# Varying a minibinder against very short patch repair endonuclease

The target was the bacterial very short patch repair endonuclease.

Target sequence: MVDVVDAATRSRMMSGIRGRNTKPERLIRSLLHRRGFRFRIDVRDLPGRPDIVLPRYRAVVFVHGCFWHGHGCHLFKWPQTRPEFWREKIGRNRANDERAVAALRAAGWRVAIVWECALRGANRDVEGVVQQLADWLKDGRGADQSTATTAGSGDHDTLELSL

Starting binder: SIAKLVLDLKIESGKQRFLDEDGKELFLIRYKDLTPEDYEKVIDKGKELAKEEGIEFEEKYVD

Folding the sequences together gives this model.
Amino acid sequence: MVDVVDAATRSRMMSGIRGRNTKPERLIRSLLHRRGFRFRIDVRDLPGRPDIVLPRYRAVVFVHGCFWHGHGCHLFKWPQTRPEFWREKIGRNRANDERAVAALRAAGWRVAIVWECALRGANRDVEGVVQQLADWLKDGRGADQSTATTAGSGDHDTLELSL
Amino acid sequence: SIAKLVLDLKIESGKQRFLDEDGKELFLIRYKDLTPEDYEKVIDKGKELAKEEGIEFEEKYVD
């Protein structure tokens, strides 16, 4: 019986696979950093392990792939093979996303979602997306914004950027 | 040797863990780096490897 070890098993499973890079996530981090924002990544003890955590702004940012998170946009197409498998997988991803956002908000975090479709394509306006994100981050830093909003409304404490 | 190859269905930061039957992490895959077709190939290869080695392949939430 061949021992299933981490490195050898991963290599055999990944053999012949050409993965896409994490360009959208790295791009957002780079542009935020250039605008003077400082943040943490790999914060493991937050629900959903957000891609970007900005404690100074009490905010987290998810950079979602439109396929993997089931976004209703032109970048999402159901794969032609194994339709029941993909419906279940995308459904689980969406359920996990909802659970993570709810837990983060209950813990007092502001949550932004940046969709891949806002960051790709020939007519993309990535600087405009990052400007909106930056403005939203700064607007929530003071207490006055939170005291002026209606209770339970998510619009001031959430942001969703897409096409 | 292990008795199971377990795919942890919990998704954090675009990563999925593969564990043994005792919950020990074996390796990670950044699935968000993959096309859907490549993801299917990776999972199929995992199932084929488990079958070849006479071990179970299981998907479950592990927390």
């Amino acid at each position: 019986m061949v021992d299933v070890v981490d490195a050898a098993t991963r290599s055999r499973m990944m053999s012949g696979i050409r993965g896409r890079n994490t360009k959208p996530e790295r791009l957002i981090r780079s542009l935020l950093h250039r605008r003077g924002f400082r943040f943490r990544i790999d914060v493991r003890d937050l629900p959903g392990r957000p891609d970007i955590v900005l404690p100074r702004y009490r905010a987290v940012v998810f950079v979602h792939g439109c396929f993997w998170h089931g976004h209703g946009c032109h970048l999402f197409k159901w794969p032609q093979t194994r339709p029941e498998f993909w419906r279940e997988k995308i459904g689980r991803n969406r359920a996990n996303d909802e659970r993570a956002v709810a837990a983060l908000r209950a813990a007092g975090w502001r949550v932004a979602i940046v969709w891949e479709c806002a960051l790709r394509g020939a007519n993309r306006d990535v600087e405009g997306v990052v400007q909106q994100l930056a403005d939203w981050l700064k607007d929530g830093r003071g207490a006055d914004q939170s005291t002026a909003t209606t209770a339970g409304s998510g619009d001031h404490d959430t942001l969703e950027l897409s096409l | 040797s292990i008795a199971k190859l377990v795919l942890d269905l919990k998704i954090e930061s675009g990563k999925q863990r593969f564990l043994d039957e005792d919950g020990k992490e074996l390796f990670l895959i950044r699935y968000k780096d993959l096309t859907p077709e490549d993801y299917e190939k990776v999972i199929d290869k995992g199932k084929e490897l488990a079958k070849e080695e006479g071990i179970e392949f299981e998907e479950k939430y592990v927390d």

Every structure and outcome here was predicted by computer, and none was measured in an experiment.

## 1. F18E+Y31F

F18E+Y31F scored below the starting design, which remained the incumbent. Binder F18, on the second strand, had rested against target M13, and loop residue Y31 against target W68. The variant could not be placed reliably on the target. A charge beside methionine or the loss of the tyrosine hydroxyl could each be responsible.

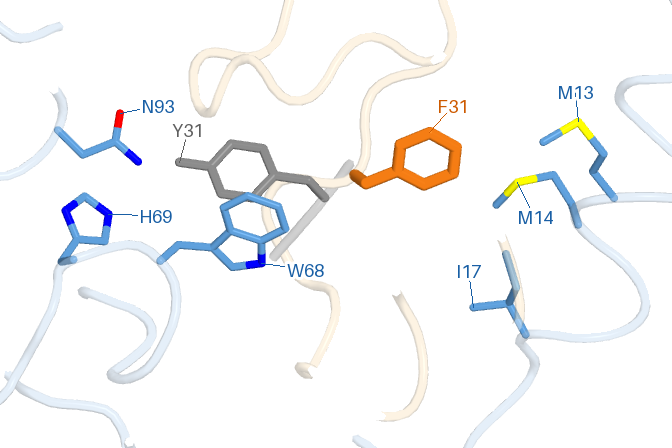
Y31F, with the old side chain in gray, the new one in orange and target residues, including W68, H69 and N93, in blue. Throughout, dashed lines are the polar contacts of just the one model drawn; the text counts only contacts that most of the models share.

## 2. L9D

L9D scored above the start and became the incumbent. In this binder loop, leucine had merely leaned on target R92, whereas aspartate formed a salt bridge with it, probably a better use of a positive neighbor.

The binder also shifted. Its R30 and E59 gained salt bridges to target E25 and R82 respectively, and its Y31 a hydrogen bond to target N93, while its Y39 let go of target K89. The benefit may therefore extend beyond one charge pair.

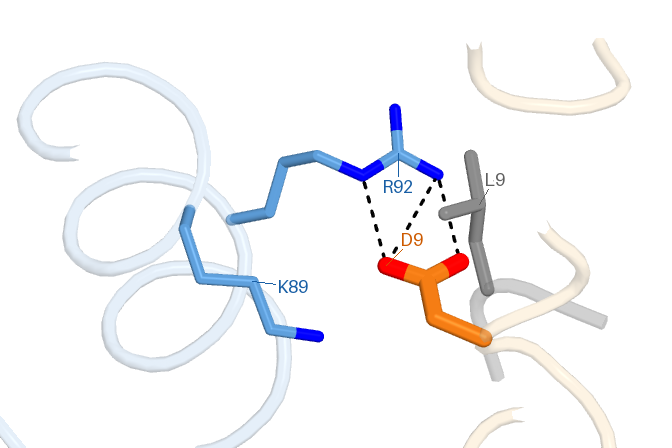
L9D beside target K89 and R92.

## 3. V42Y+E59W

With V42Y+E59W, the design scored below the incumbent. V42 on the binder's helix had touched target I17, and E59 on its fourth strand had paired with target R82. No dependable arrangement emerged for the variant. Tyrosine may have been too bulky, and tryptophan cannot form a salt bridge, but neither mutation was tried alone.

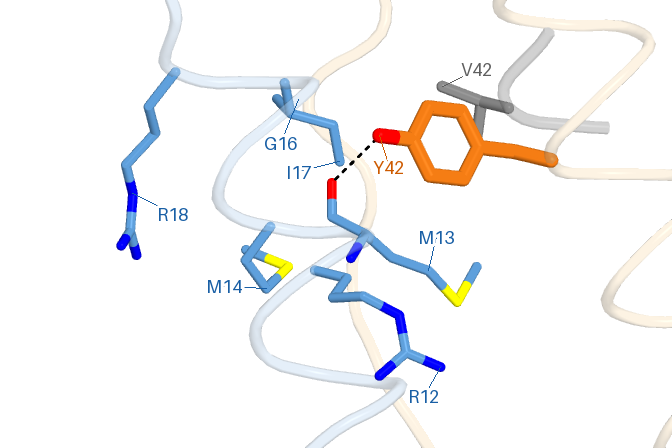
V42Y among target residues including M13, M14 and I17.

## 4. E40I

E40I scored above the incumbent and was carried forward. On the binder's helix, glutamate had hydrogen-bonded to target T81 and W86 and formed a salt bridge with R82. Isoleucine instead nestled against target R82, F85 and W86, suggesting that this aromatic patch suits a hydrophobic partner.

The binder moved again, gaining salt bridges from its D9 to target K89 and from its E25 to target R49, while its E59 parted from target R82.

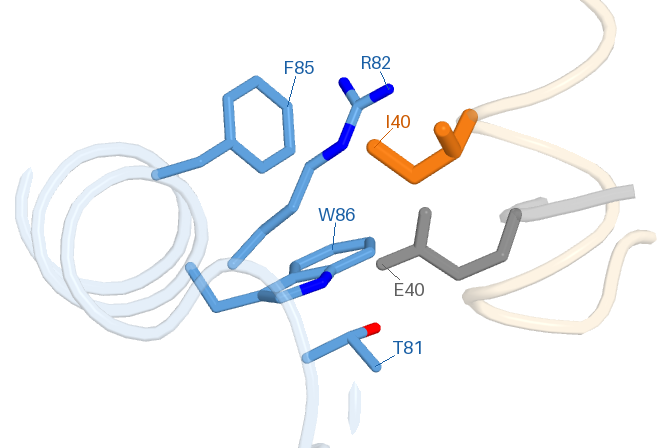
E40I with target T81, R82, F85 and W86.

## 5. K10R

The conservative mutation K10R scored above the incumbent and replaced it. Lysine in this binder loop had only grazed target N96, and arginine just brushed N96 and R99, which explains little. The advantage may have been indirect: binder S13 and Y31 gained hydrogen bonds to target D97 and K89 respectively, and binder R17 no longer sat near the similarly charged target R49.

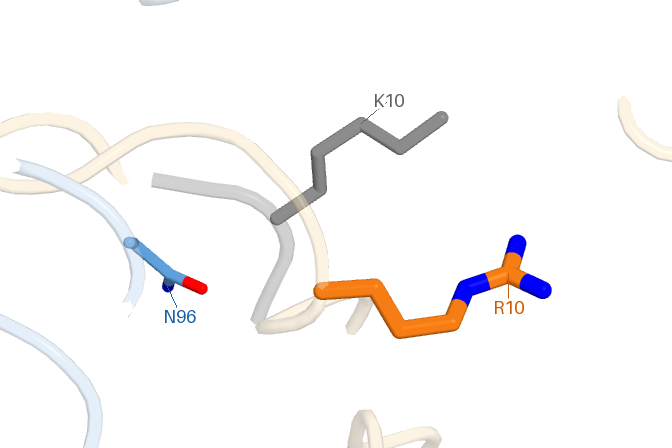
K10R near target N96.

## 6. Y39D

Y39D scored far below the incumbent. From the binder's helix, tyrosine had lain against target W68, F85 and K89, and with aspartate there the binder had no convincing placement. Although an acid might seem a good partner for K89, the two aromatic residues probably need a broad ring to cover them.

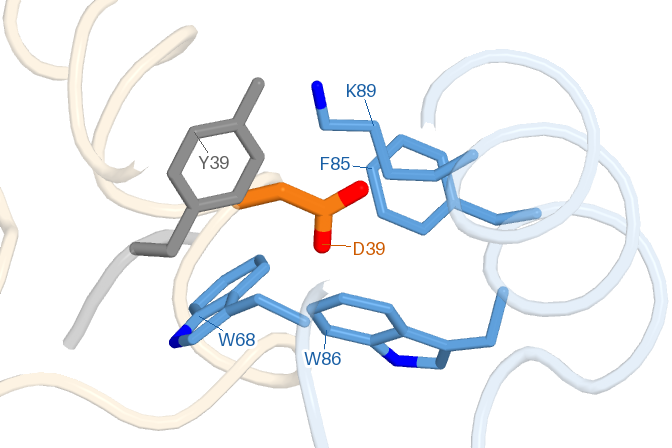
Y39D laid onto the earlier design's pose, with target W68, F85, W86 and K89.

## 7. D9E+E53S

The pair D9E+E53S scored below the incumbent. Glutamate at binder position 9 kept the salt bridges to target K89 and R92 and added packing against both. On the helix, serine gave up the salt bridge that E53 had made with target R12.

Hydrogen bonds from binder S13 and Y31 to the target also disappeared. The cost could lie in the missing charge at 53, a loop disturbed by the longer acid, or both.

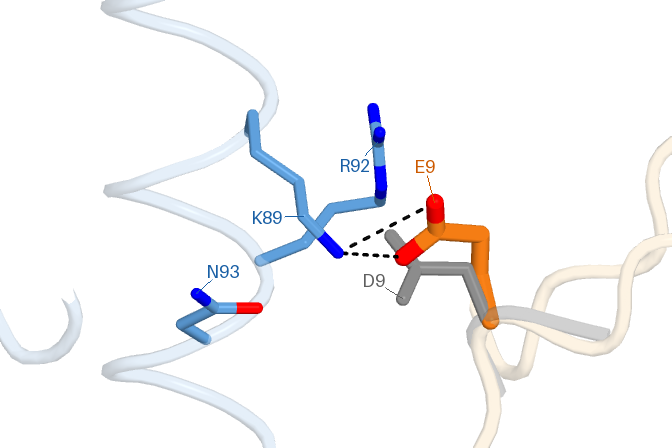
D9E with target K89, R92 and N93.

## 8. D9Q

D9Q left the design scoring far below the incumbent. Binder D9 had held salt bridges to target K89 and R92 and a backbone hydrogen bond to N96, whereas glutamine made only glancing contact with K89. Since aspartate also outscored leucine, this position appears to need negative charge, with polarity alone a poor substitute.

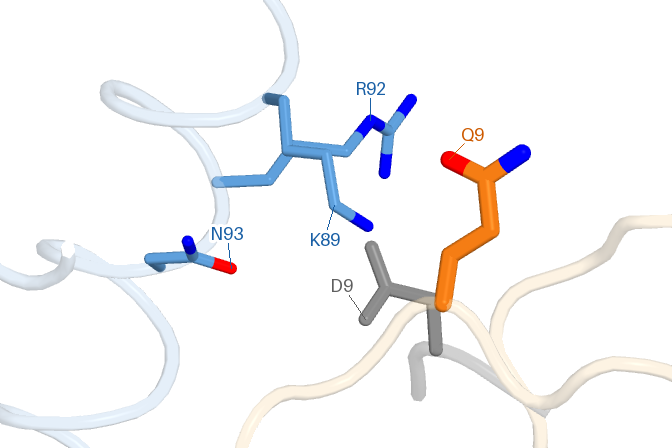
D9Q beside target K89, R92 and N93.

## 9. L26F

The L26F variant scored far below the incumbent. Leucine on the binder's third strand had sat against target D6, and with phenylalanine the prediction found no reliable complex. The larger, rigid ring may fit poorly against the target or within the binder itself, though one contact hardly explains so large a drop.

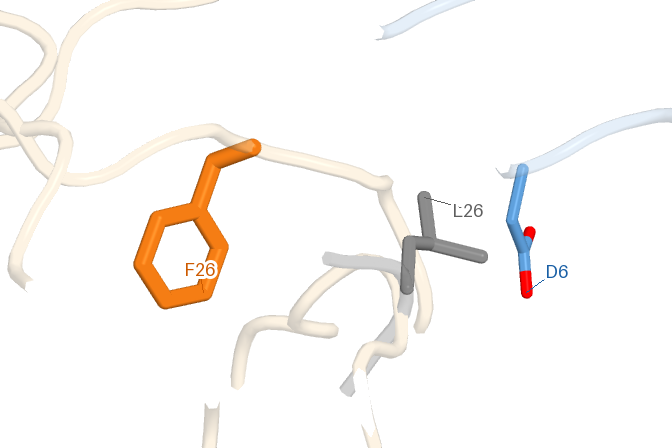
L26F superimposed on the earlier design's pose, near target D6.

## 10. K15D

Reversing a charge with K15D produced a variant that scored far below the incumbent. Lysine on the binder's second strand had formed a salt bridge with target D51 and a hydrogen bond to the backbone of target R49. Aspartate made no lasting contact, and binder E12 lost its own hold on R49. Repulsion from D51 plausibly unsettled the neighboring binder loop.

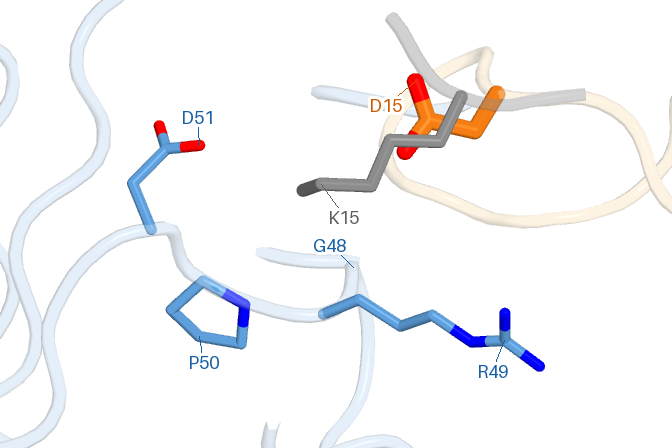
K15D with target G48, R49, P50 and D51.

## 11. E12D+K15A

E12D+K15A scored above the incumbent, and both mutations were kept. The shorter acid in the binder's loop preserved the salt bridge to target R49 and the backbone hydrogen bond to target N96. Alanine surrendered the lysine's contacts, while binder S13 settled against target N96 and D97, and binder D9 against target K89.

A closer-fitting loop may explain the gain, but neither mutation can take the credit alone. Lysine was dispensable in this setting, which suggests that K15D suffered at least partly from the acid it introduced.

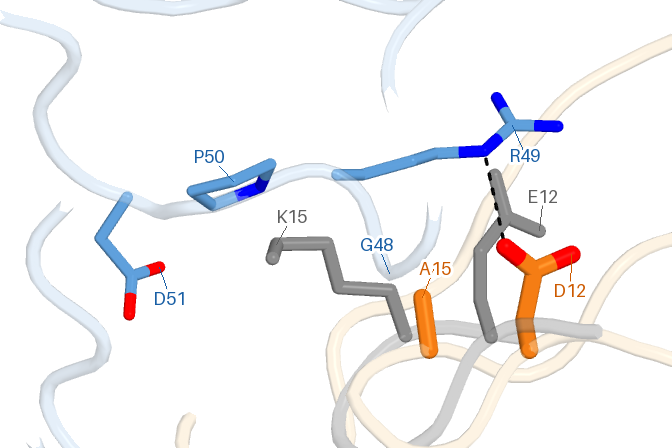
E12D+K15A beside target G48, R49, P50 and D51.

## 12. I29V

I29V scored far below the new incumbent. Isoleucine on the binder's third strand had reached both target R10 and M14, but valine, one carbon smaller, reached only M14. Binder D12 and S13 also lost contacts with target N96. The extra reach may help seat the whole binder.

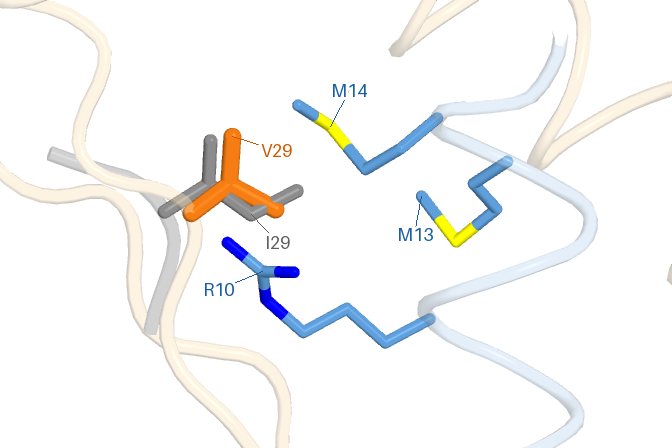
I29V with target R10, M13 and M14.

## 13. L26E

With L26E, the design scored far below the incumbent. Binder L26 had still been resting on target D6, and the variant's position on the target was uncertain. Repulsion between two acids is plausible, but neutral phenylalanine also fared badly, so leucine's size and shape probably matter too.

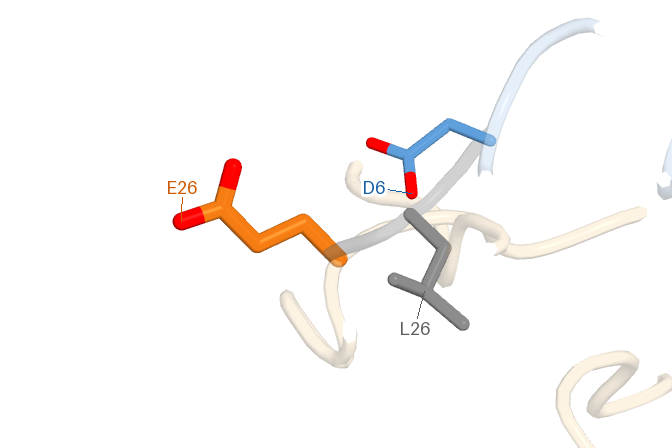
L26E laid onto the earlier design's pose, beside target D6.

## 14. R10D

R10D scored below the incumbent. The binder's arginine had only skimmed target N96 and R99, and aspartate found no steady partner. Next door, however, binder D9 lost its packing on target K89, its salt bridge to R92 and its backbone hydrogen bond to N96. As with K10R, position 10 seemed to act through the surrounding loop.

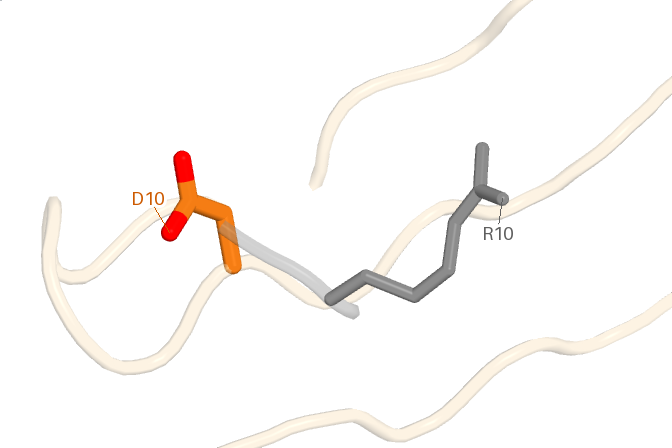
R10D with the old binder laid onto the new pose and no target residue near enough to draw.

## 15. L26N+Y31I

The combination L26N+Y31I scored far below the incumbent. Binder L26 had contacted target D6, while Y31 had lain against target W68 and K89, with a backbone hydrogen bond to the first and a hydrogen bond to the second.

The variant yielded no trustworthy pose. Isoleucine lacks tyrosine's ring and hydroxyl, but other replacements of L26 were very costly alone, so the drop cannot be pinned on position 31.

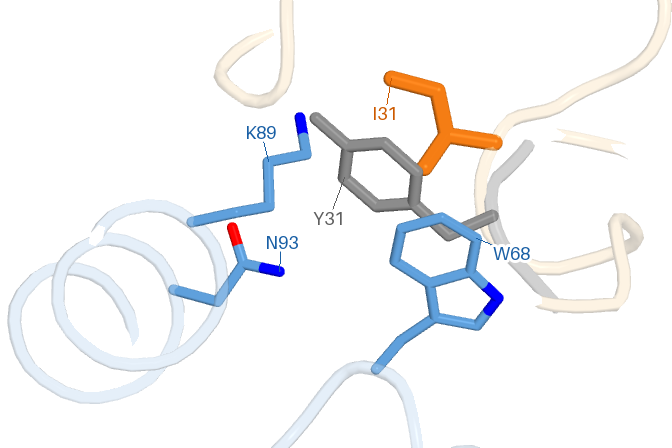
Y31I with target W68, K89 and N93.

## 16. E52D

Shortening an acid with E52D gave a variant that scored below the incumbent. Glutamate on the binder's helix had formed a salt bridge with target R12, whereas aspartate kept no consistent contact. With the charge unchanged, insufficient reach is the likely reason.

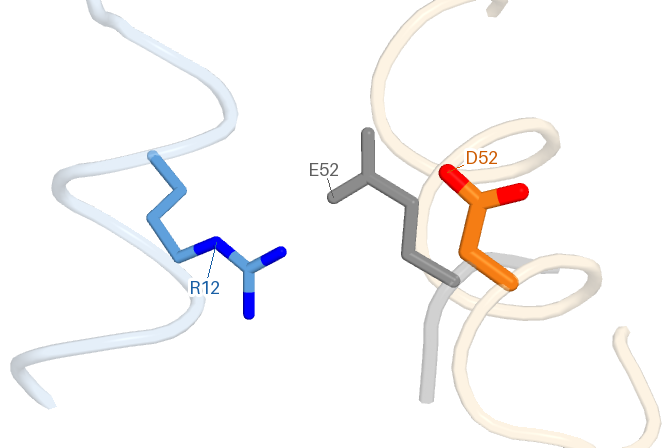
E52D near target R12.

## 17. L28E

L28E scored far below the incumbent. Leucine on the binder's third strand had pressed against target R49. Glutamate kept the backbone hydrogen bond to target R10 and added salt bridges to target R44 and R49, so the local contacts do not explain the result.

Farther away, binder D12 lost its backbone hydrogen bond to target N96, and binder S13 came off target N93 and N96. The new charge pairs may have come at the expense of that loop's fit.

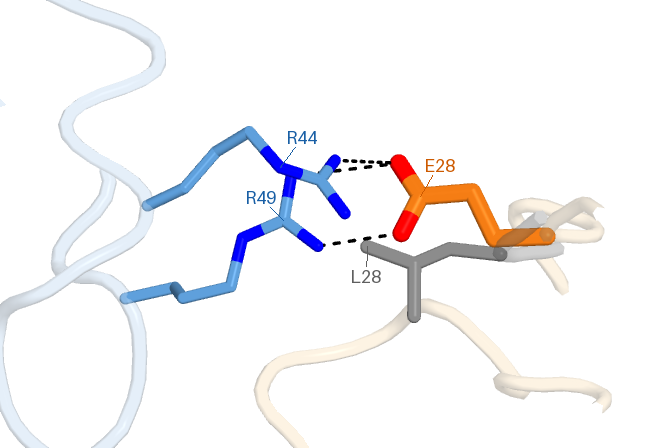
L28E beside target R44 and R49.

## What this target wants from a binder

The best design was variant 11, which carried L9D+K10R+E12D+K15A+E40I. It scored far above the start, and its interface was predicted with confidence.

Final binder: SIAKLVLDDRIDSGAQRFLDEDGKELFLIRYKDLTPEDYIKVIDKGKELAKEEGIEFEEKYVD

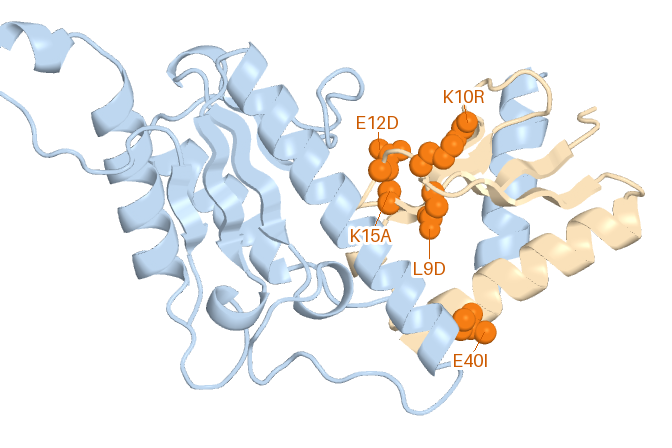
The final complex, with the target in pale blue, the binder in pale orange and side chains that differ from the start as orange spheres.

The predictions favored hydrophobic cover for two target patches. The aromatic one, formed by F67, W68, F85 and W86, took binder Y31, P36, Y39 and I40, with the clearest support for a ring at 39 and a nonpolar side chain at 40. The other, around target M13, M14 and I17, took binder F18, F27, I29 and V42. Along the binder's third strand, leucine at 26 and 28 and isoleucine at 29 outscored every alternative tried.

Around these patches, the predictions favored well-placed acids: binder D9 facing target K89 and R92, binder D12 facing target R49, and binder E52 and E53 reaching target R12. Arginine was preferred at binder position 10, and alanine worked at 15 when paired with D12.

They disfavored removing the charge at binder position 9, shortening 29 or 52, enlarging 26, and putting acids at 10, 15, 26, 28 or 39. Extra salt bridges did not guarantee a better design, and several lower-scoring variants lost contacts from binder residues 9 to 13, a loop worth checking after any mutation.